The target is the probable chorismate pyruvate-lyase of Halorhodospira halophila.

Target sequence: MREHAAWQPQAAAWRPGVAVVPGRPAPAVQRLLTERGSLTARLERLGPVRVHVLREAWQRPAPDEGVALELPVGRHAWLREVVLDCEGGPTIYARSIVPDRLLGPLARLPRLGERPLGRLLFSAADVQRGPLAVARLRGREPLVRWLRGHGLPSPAGGWARRSTLSVAGRRLLVTEVFFPEGVEGER

Starting binder: DEDVEEELEDIEEDIEYLEELIEKIEDPEFAKSLSKVKDILKKIAKNTSDLEILEQIRAIIGVLIAMANRQLERQKQ

Computed backbone of the complex, before any changes:
């Protein structure tokens, strides 16, 4: 498909953990990158948080996402992209890739709306998070171009994390981008 | 043209990281295959100033990095 051939929003130099990435994130950013609890709840301590759904679709993941999930070429998955919007503007972009969304606790994902994905996941008894991968966003990544096309601030100079989660034996991929301006207000 | 220079710097950084990953891969044929594709992409990047082509090269390097990381995760088992 044309948009898949020219666009790879999650293509980045994913590295294991913060210590391996060139440069050092500011302490506030490092705390967000390593947060294993609810980012929404953390942000709500600072003020109102709203989830904006940018896009949901049943489509093929980007090639690097398919590789990370060990999916056969051509396998479709449920894509969900959201922005967590705080008082100062967009703070976190989140992208989830769910290959088996019609099974078990993930069957409700298409009807999640503007509710946080974490609520759906917490209804599952068997949730495991895989290793954290981290990347610094320099400004030319396809993801940066995608976000600018939606009228969002540039995430250039910011940071991203990615991890695989297992929910009832089913794997999904979550990628989160922390916008520099948004996270500088984090306490 | 500064966009081209910046993209080339990002490509070089990603290639250096990919090289680090390849050195850790225990399967010699898999490592060799990744290295061959990496070398082809590096050569193409050195011979173009077309930003769209460079951006696509960087995206492909990202896929190679994902493949290397997946292989390294398998080795931990």
């Amino acid at each position: 498909m044309r948009e898949h051939a020219a666009w790879q929003p999650q293509a980045a130099a994913w590295r294991p953990g913060v210590a391996v990435v060139p440069g050092r994130p500011a302490p506030a950013v490092q705390r967000l990158l390593t947060e294993r609890g609810s980012l929404t709840a953390r942000l709500e301590r600072l003020g109102p948080v709203r989830v904006h759904v940018l896009r949901e679709a049943w489509q093929r993941p980007a090639p690097d996402e398919g590789v990370a999930l060990e999916l056969p070429v051509g396998r479709h998955a449920w894509l969900r992209e959201v922005v967590l919007d705080c008082e100062g503007g967009p703070t976190i972009y989140a992208r989830s890739i769910v290959p088996d969304r019609l099974l078990g606790p993930l069957a409700r994902l298409p009807r999640l709306g503007e509710r946080p994905l974490g609520r759906l996941l917490f209804s599952a008894a068997d949730v495991q998070r895989g290793p954290l991968a981290v990347a610094r966003l320099r400004g030319r990544e396809p993801l940066v171009r995608w976000l600018r096309g939606h009228g969002l601030p540039s995430p250039a100079g910011g940071w991203a994390r990615r991890s695989t989660l297992s929910v009832a034996g089913r794997r999904l991929l979550v990628t989160e981008v922390f916008f520099p301006e948004g996270v500088e207000g984090e306490r | 043209d500064e966009d081209v220079e910046e993209e080339l710097e990002d490509i070089e950084e990603d290639i250096e990281y990919l090289e680090e990953l390849i050195e850790k891969i225990e399967d010699p044929e898999f490592a060799k295959s990744l290295s061959k594709v990496k070398d082809i992409l590096k050569k193409i990047a050195k011979n173009t100033s077309d930003l769209e082509i460079l951006e696509q090269i960087r995206a492909i390097i990202g896929v190679l990095i994902a493949m290397a990381n997946r292989q390294l995760e398998r080795q931990k088992q």

All structures and binding effects described here are computed predictions, not measurements.

Q: What do D10M, R58Y, N69H and Q71E together do to binding?

A: Nothing notable; predicted binding holds steady, so the starting design remains the current lead. The binder sits differently on the target. Its Met10 lies against target Arg136 and Arg138, giving up Asp10's salt bridge to Arg138. Binder Tyr58 meets target Arg15 and Pro22, whereas Arg58 paired with target Glu141. The hydrogen bond from binder position 69 moves from the backbone of target Trp14 to that of Ala19, and position 71 stays unengaged. Gains and losses appear to cancel.

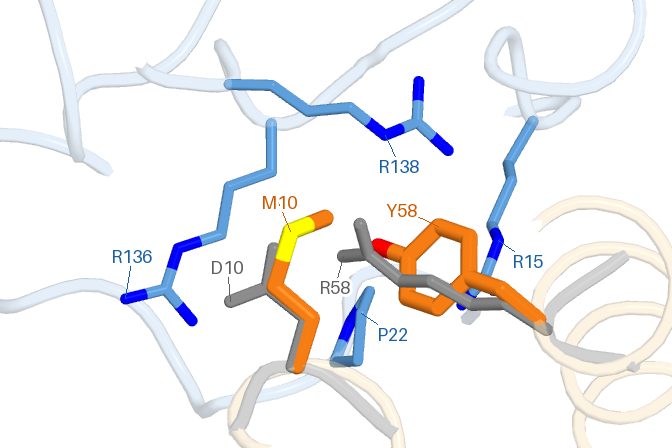
R58Y and D10M with target Arg15, Pro22, Arg136 and Arg138, the old binder laid onto the new pose, with old side chains gray, new ones orange and target residues blue. In every panel, a dashed line is a polar contact in that particular model; the description keeps to bonds found in a majority of the models.

Q: Does the variant with V63R and N69W bind the target more tightly than the current lead?

A: No; predicted binding is far weaker, and both edits are dropped. In the current lead, Val63 rests against target Pro63 and Asp64, while Asn69 hydrogen-bonds to the backbone of target Trp14. The much larger replacements may not fit, but the variant cannot be placed reliably on the target, and neither edit can be blamed alone.

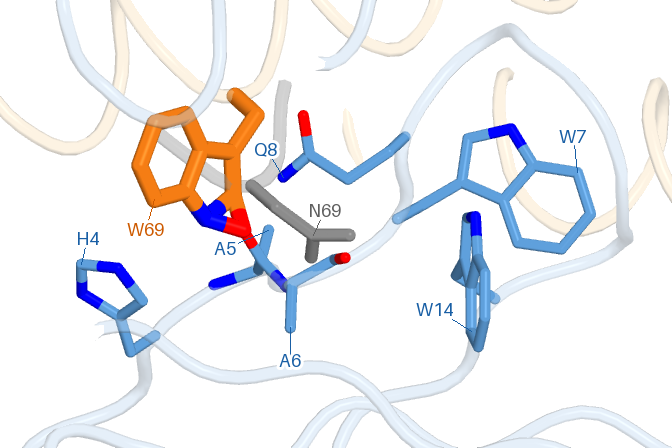
N69W with target His4, Ala5, Ala6, Trp7, Gln8 and Trp14.

Q: How is the thermodynamic favourability of binding affected by Y17E?

A: It is predicted to fall sharply, so the tyrosine stays. Tyr17, on the binder's first helix, lies against target Arg15 and hydrogen-bonds to the backbone of target Trp14. With glutamate, no dependable binding arrangement emerges. An acid might seem a natural partner for arginine, but this single edit suggests that the ring's broad surface and the reach of its hydroxyl matter more here.

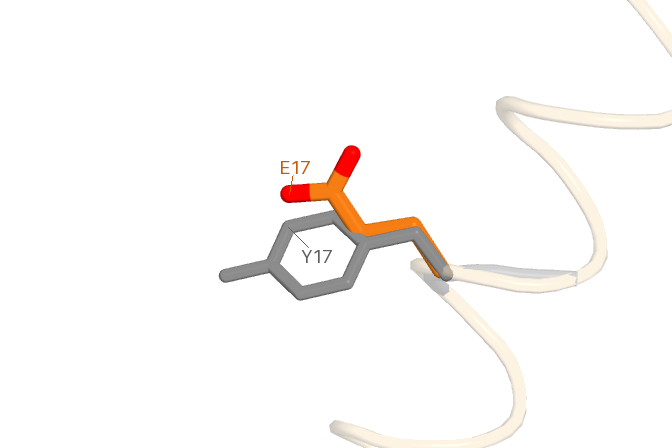
Y17E, with the old binder laid onto the new pose and no target residue near enough to draw.

Q: Tell me plainly whether combining E13W, V63R and M67Y helps or harms binding.

A: It harms predicted binding severely, and the current lead is kept. Binder Glu13 forms a salt bridge with target Arg138, which tryptophan cannot do. On the third helix, Val63 and Met67 fit against the target helix bearing Pro63, Asp64 and Val67. Lost charge pairing and crowding are both plausible causes, though the variant's position is too uncertain to tell.

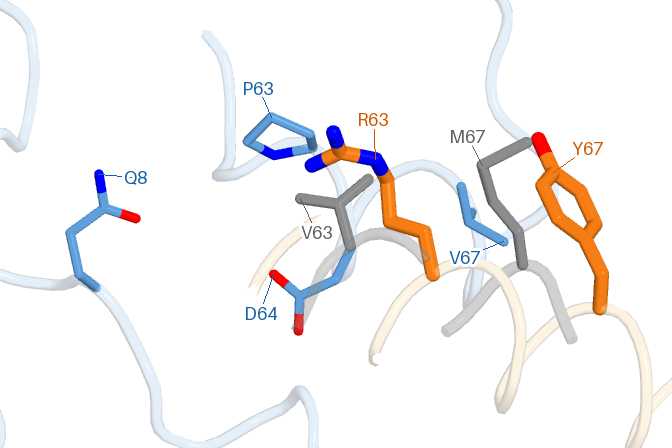
V63R and M67Y with target Gln8, Pro63, Asp64 and Val67.

Q: What happens to binding with D14E, V37A, R58Y and A59Y?

A: It is predicted to strengthen, and this variant becomes the current lead. Binder Asp14 only grazed target Ala13, while the longer Glu14 contacts target Ala12 and forms a salt bridge with Arg15. Binder Tyr58 trades the salt bridge to target Glu141 for packing against Ala12 and Arg138. Binder Tyr59 reaches target Pro63, where alanine merely brushed Ala11. Position 37, on the second helix, stays out of contact.

The binder also shifts, its Glu7 replacing Glu13 as a partner of target Arg138. Longer side chains probably fill the interface better, but this trial cannot divide the credit.

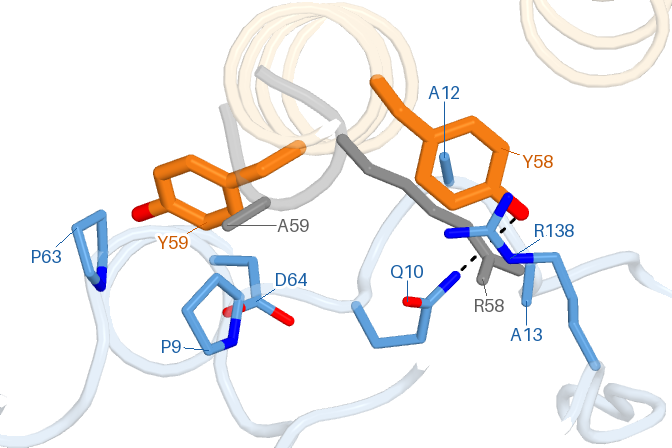
A59Y and R58Y with target Pro9, Gln10, Ala12, Ala13, Pro63, Asp64 and Arg138.

Q: Does the D3E variant bind more tightly than the current lead?

A: No, modelled binding is essentially unchanged, and Asp3 stays. A little packing appears elsewhere, but neither acid at this position near the binder's N-terminus holds a lasting contact with the target, which may be why the extra length matters so little.

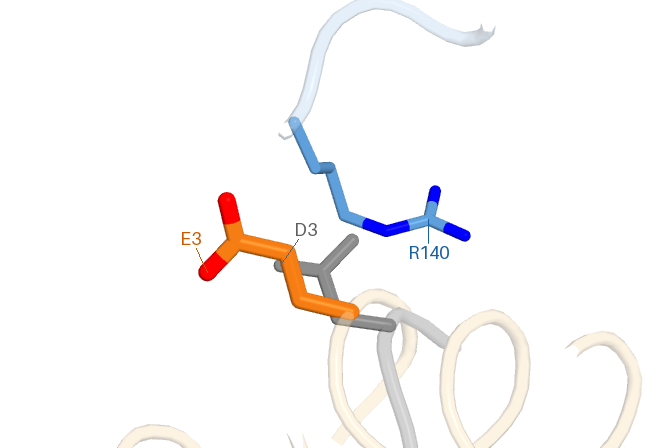
D3E with target Arg140.

Q: How do K32S, G62I and E73R affect the favourability of binding?

A: It goes up in the prediction, and all three edits join the current lead. On the third helix, Glu73 hardly reached target Pro131, whereas Arg73 forms a salt bridge with target Glu70. Binder Ile62 lightly touches target Ala11 and Ala12, as glycine did, and now Ala13 and Asp64 too. Position 32 remains off the interface.

Elsewhere, binder Glu13 and Glu55 gain salt bridges to target Arg138 and Arg140 respectively, while binder Glu6 and Glu7 each lose one. Placing a positive charge beside a target acid is an appealing explanation, but that edit is not tested alone.

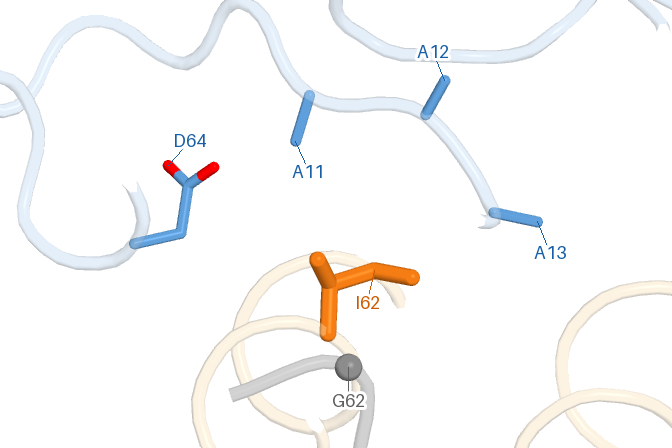
G62I with target Ala11, Ala12, Ala13 and Asp64.

Q: Plainly, does the set L51D, V63H, A66M and R73E help or harm binding?

A: It harms predicted binding greatly and is discarded. The variant has no trustworthy placement, so only the old contacts offer clues. Binder Leu51 just skims target Arg140. Binder Val63 and Ala66 sit against the target helix, where histidine and methionine may be too large. R73E turns the partner of target Glu70 into a like charge. Any of these could contribute.

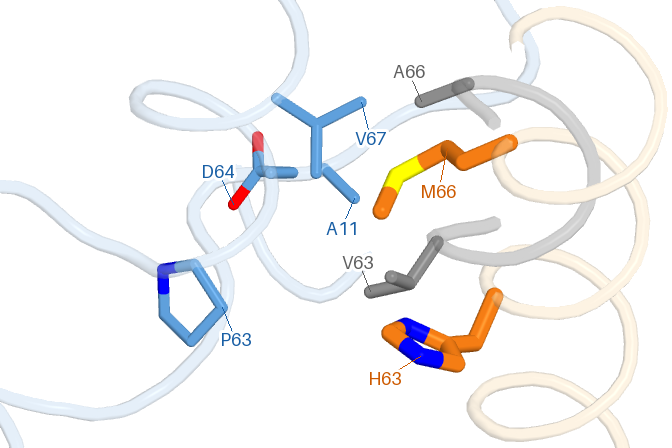
A66M and V63H with target Ala11, Pro63, Asp64 and Val67.

Q: What do E55W and V63K do to binding?

A: They weaken predicted binding drastically, leaving no well-defined complex, and neither is kept. Binder Glu55 pairs with target Arg140 and Arg145, a role that uncharged tryptophan cannot fill. Lysine puts a long, charged chain where binder Val63 meets target Pro63 and Asp64. Arginine, histidine and lysine at position 63 all accompany large losses despite the nearby acid. This suggests a preference for a compact nonpolar residue, although each comes with other edits.

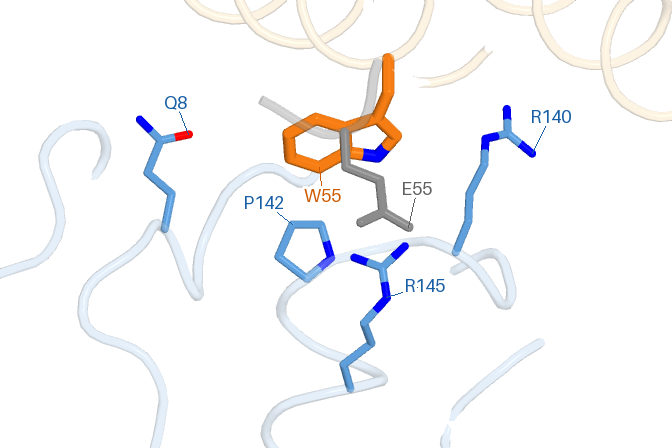
E55W with target Gln8, Arg140, Pro142 and Arg145.

Q: Does the M67L variant hold the target more tightly than the current lead?

A: No; computed binding is weaker, so Met67 stays. Both side chains contact target Val67. With leucine, however, binder Tyr59 and Val63 lose their packing against target Asp64, as does binder Glu55 against target Arg145. New salt bridges to target Arg2 apparently do not compensate. Flexible methionine may let the third helix settle better than branched leucine does.

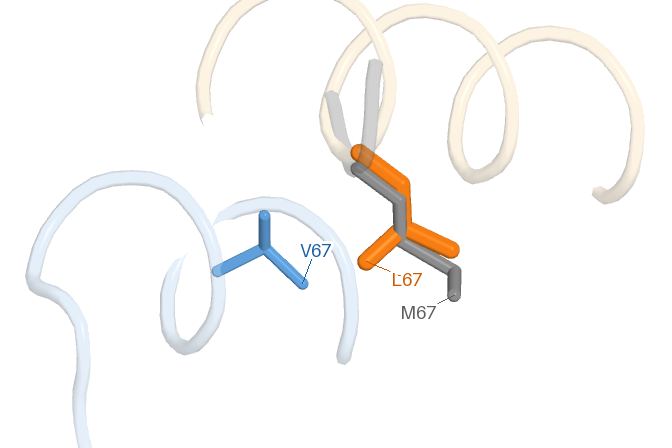
M67L with target Val67.

Q: How does the favourability of binding respond to E13H?

A: It is predicted to go down, and the current lead stands. Binder Glu13 forms a salt bridge with target Arg138, while histidine makes only glancing contact with that residue and target Arg15. Losing the negative charge probably outweighs the contacts that binder Ala66 and Arg73 gain elsewhere.

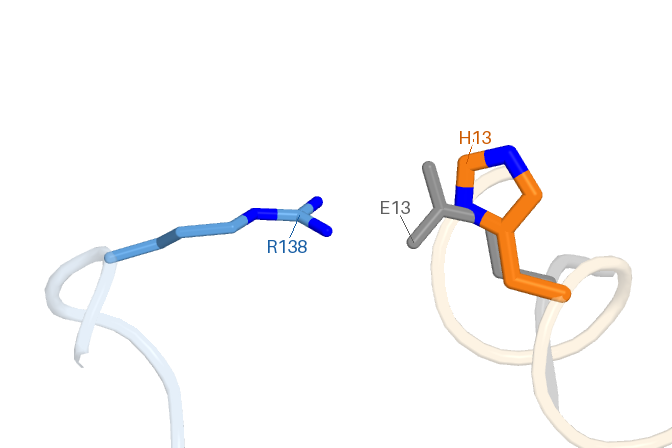
E13H with target Arg138.

Q: Tell me plainly whether I57V helps or harms binding.

A: Neither, really, according to the prediction, and Ile57 is retained. Neither side chain at this third-helix position engages the target consistently. Binder Glu55 loses its salt bridge to target Arg145, with no evident cost.

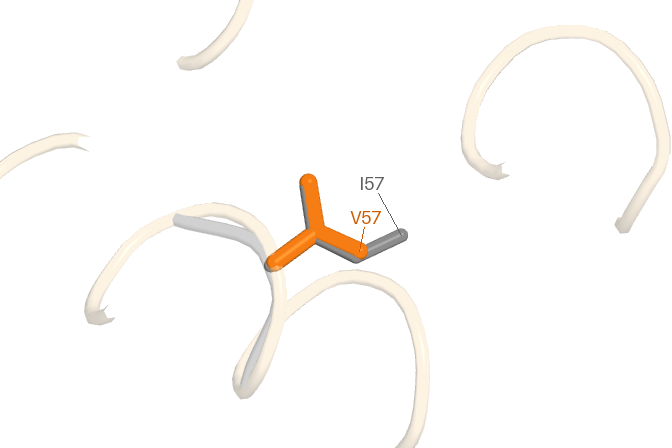
I57V, with no target residue near enough to draw.

Q: What do E7T and D10M do to binding?

A: They strengthen predicted binding slightly, and both enter the current lead. On the first helix, Thr7 hydrogen-bonds to target Arg140 in place of Glu7's salt bridge. Binder Met10 gives up Asp10's pairing with target Arg138 and lies against target Arg140 and Glu141. Charged side chains have hydrocarbon stems that methionine can cover, which may repay the lost salt bridges, though the effects of the two edits cannot be separated.

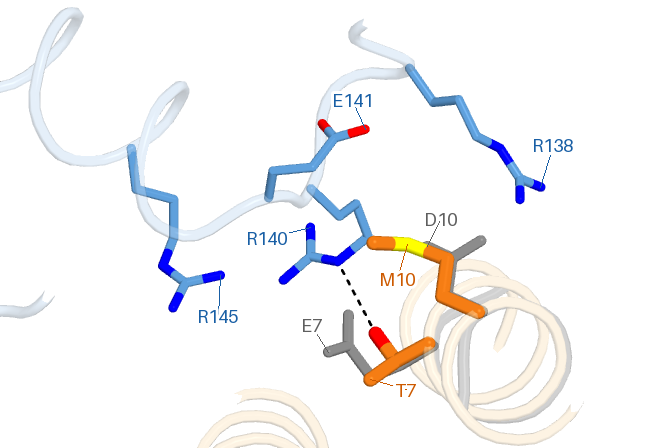
D10M and E7T with target Arg138, Arg140, Glu141 and Arg145.

Q: Does the E20M variant bind more tightly than the current lead?

A: Yes, it is predicted to bind slightly more tightly, and the edit is kept. Neither glutamate nor methionine at this first-helix position stays in touch with the target, so the contacts do not explain the gain.

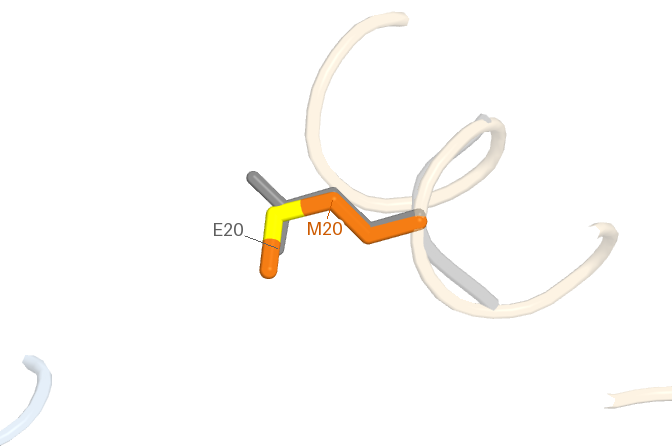
E20M, with no target residue close enough to show.

Q: Which design is best overall?

A: The one carrying E7T, D10M, D14E, E20M, K32S, V37A, R58Y, A59Y, G62I and E73R. It is predicted to bind far better than the starting design, and its interface is modelled with confidence.

Final binder: DEDVEETLEMIEEEIEYLEMLIEKIEDPEFASSLSKAKDILKKIAKNTSDLEILEQIYYIIIVLIAMANRQLRRQKQ

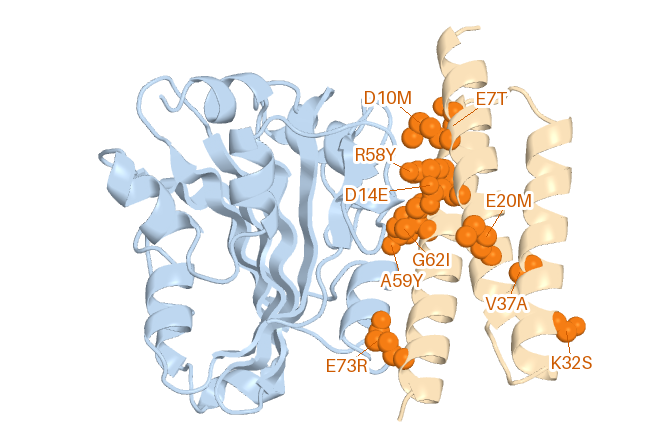
The whole final complex, with the target pale blue, the binder pale orange and side chains that differ from the start as orange spheres.

Q: What does this target want from a binder?

A: The predictions favor complementary charges: binder Glu13 facing target Arg138, Glu14 facing target Arg15, Glu55 facing target Arg140 and Arg145, and Arg73 and Arg74 facing target Glu70. They also favor aromatic and nonpolar packing, with binder Tyr17 on target Arg15, Tyr58 on target Pro142, Tyr59 against target Pro9, Ala11, Pro63 and Asp64, and Met67 on target Val67. Not every arginine contact needs an acid, since binder Thr7 and Met10 together serve slightly better beside target Arg140.

The clearest evidence, from single edits, argues against replacing binder Tyr17 with an acid, Glu13 with histidine or Met67 with leucine. The combined edits suggest, less firmly, keeping binder positions 63 and 66 small and nonpolar, position 55 acidic and position 73 positive.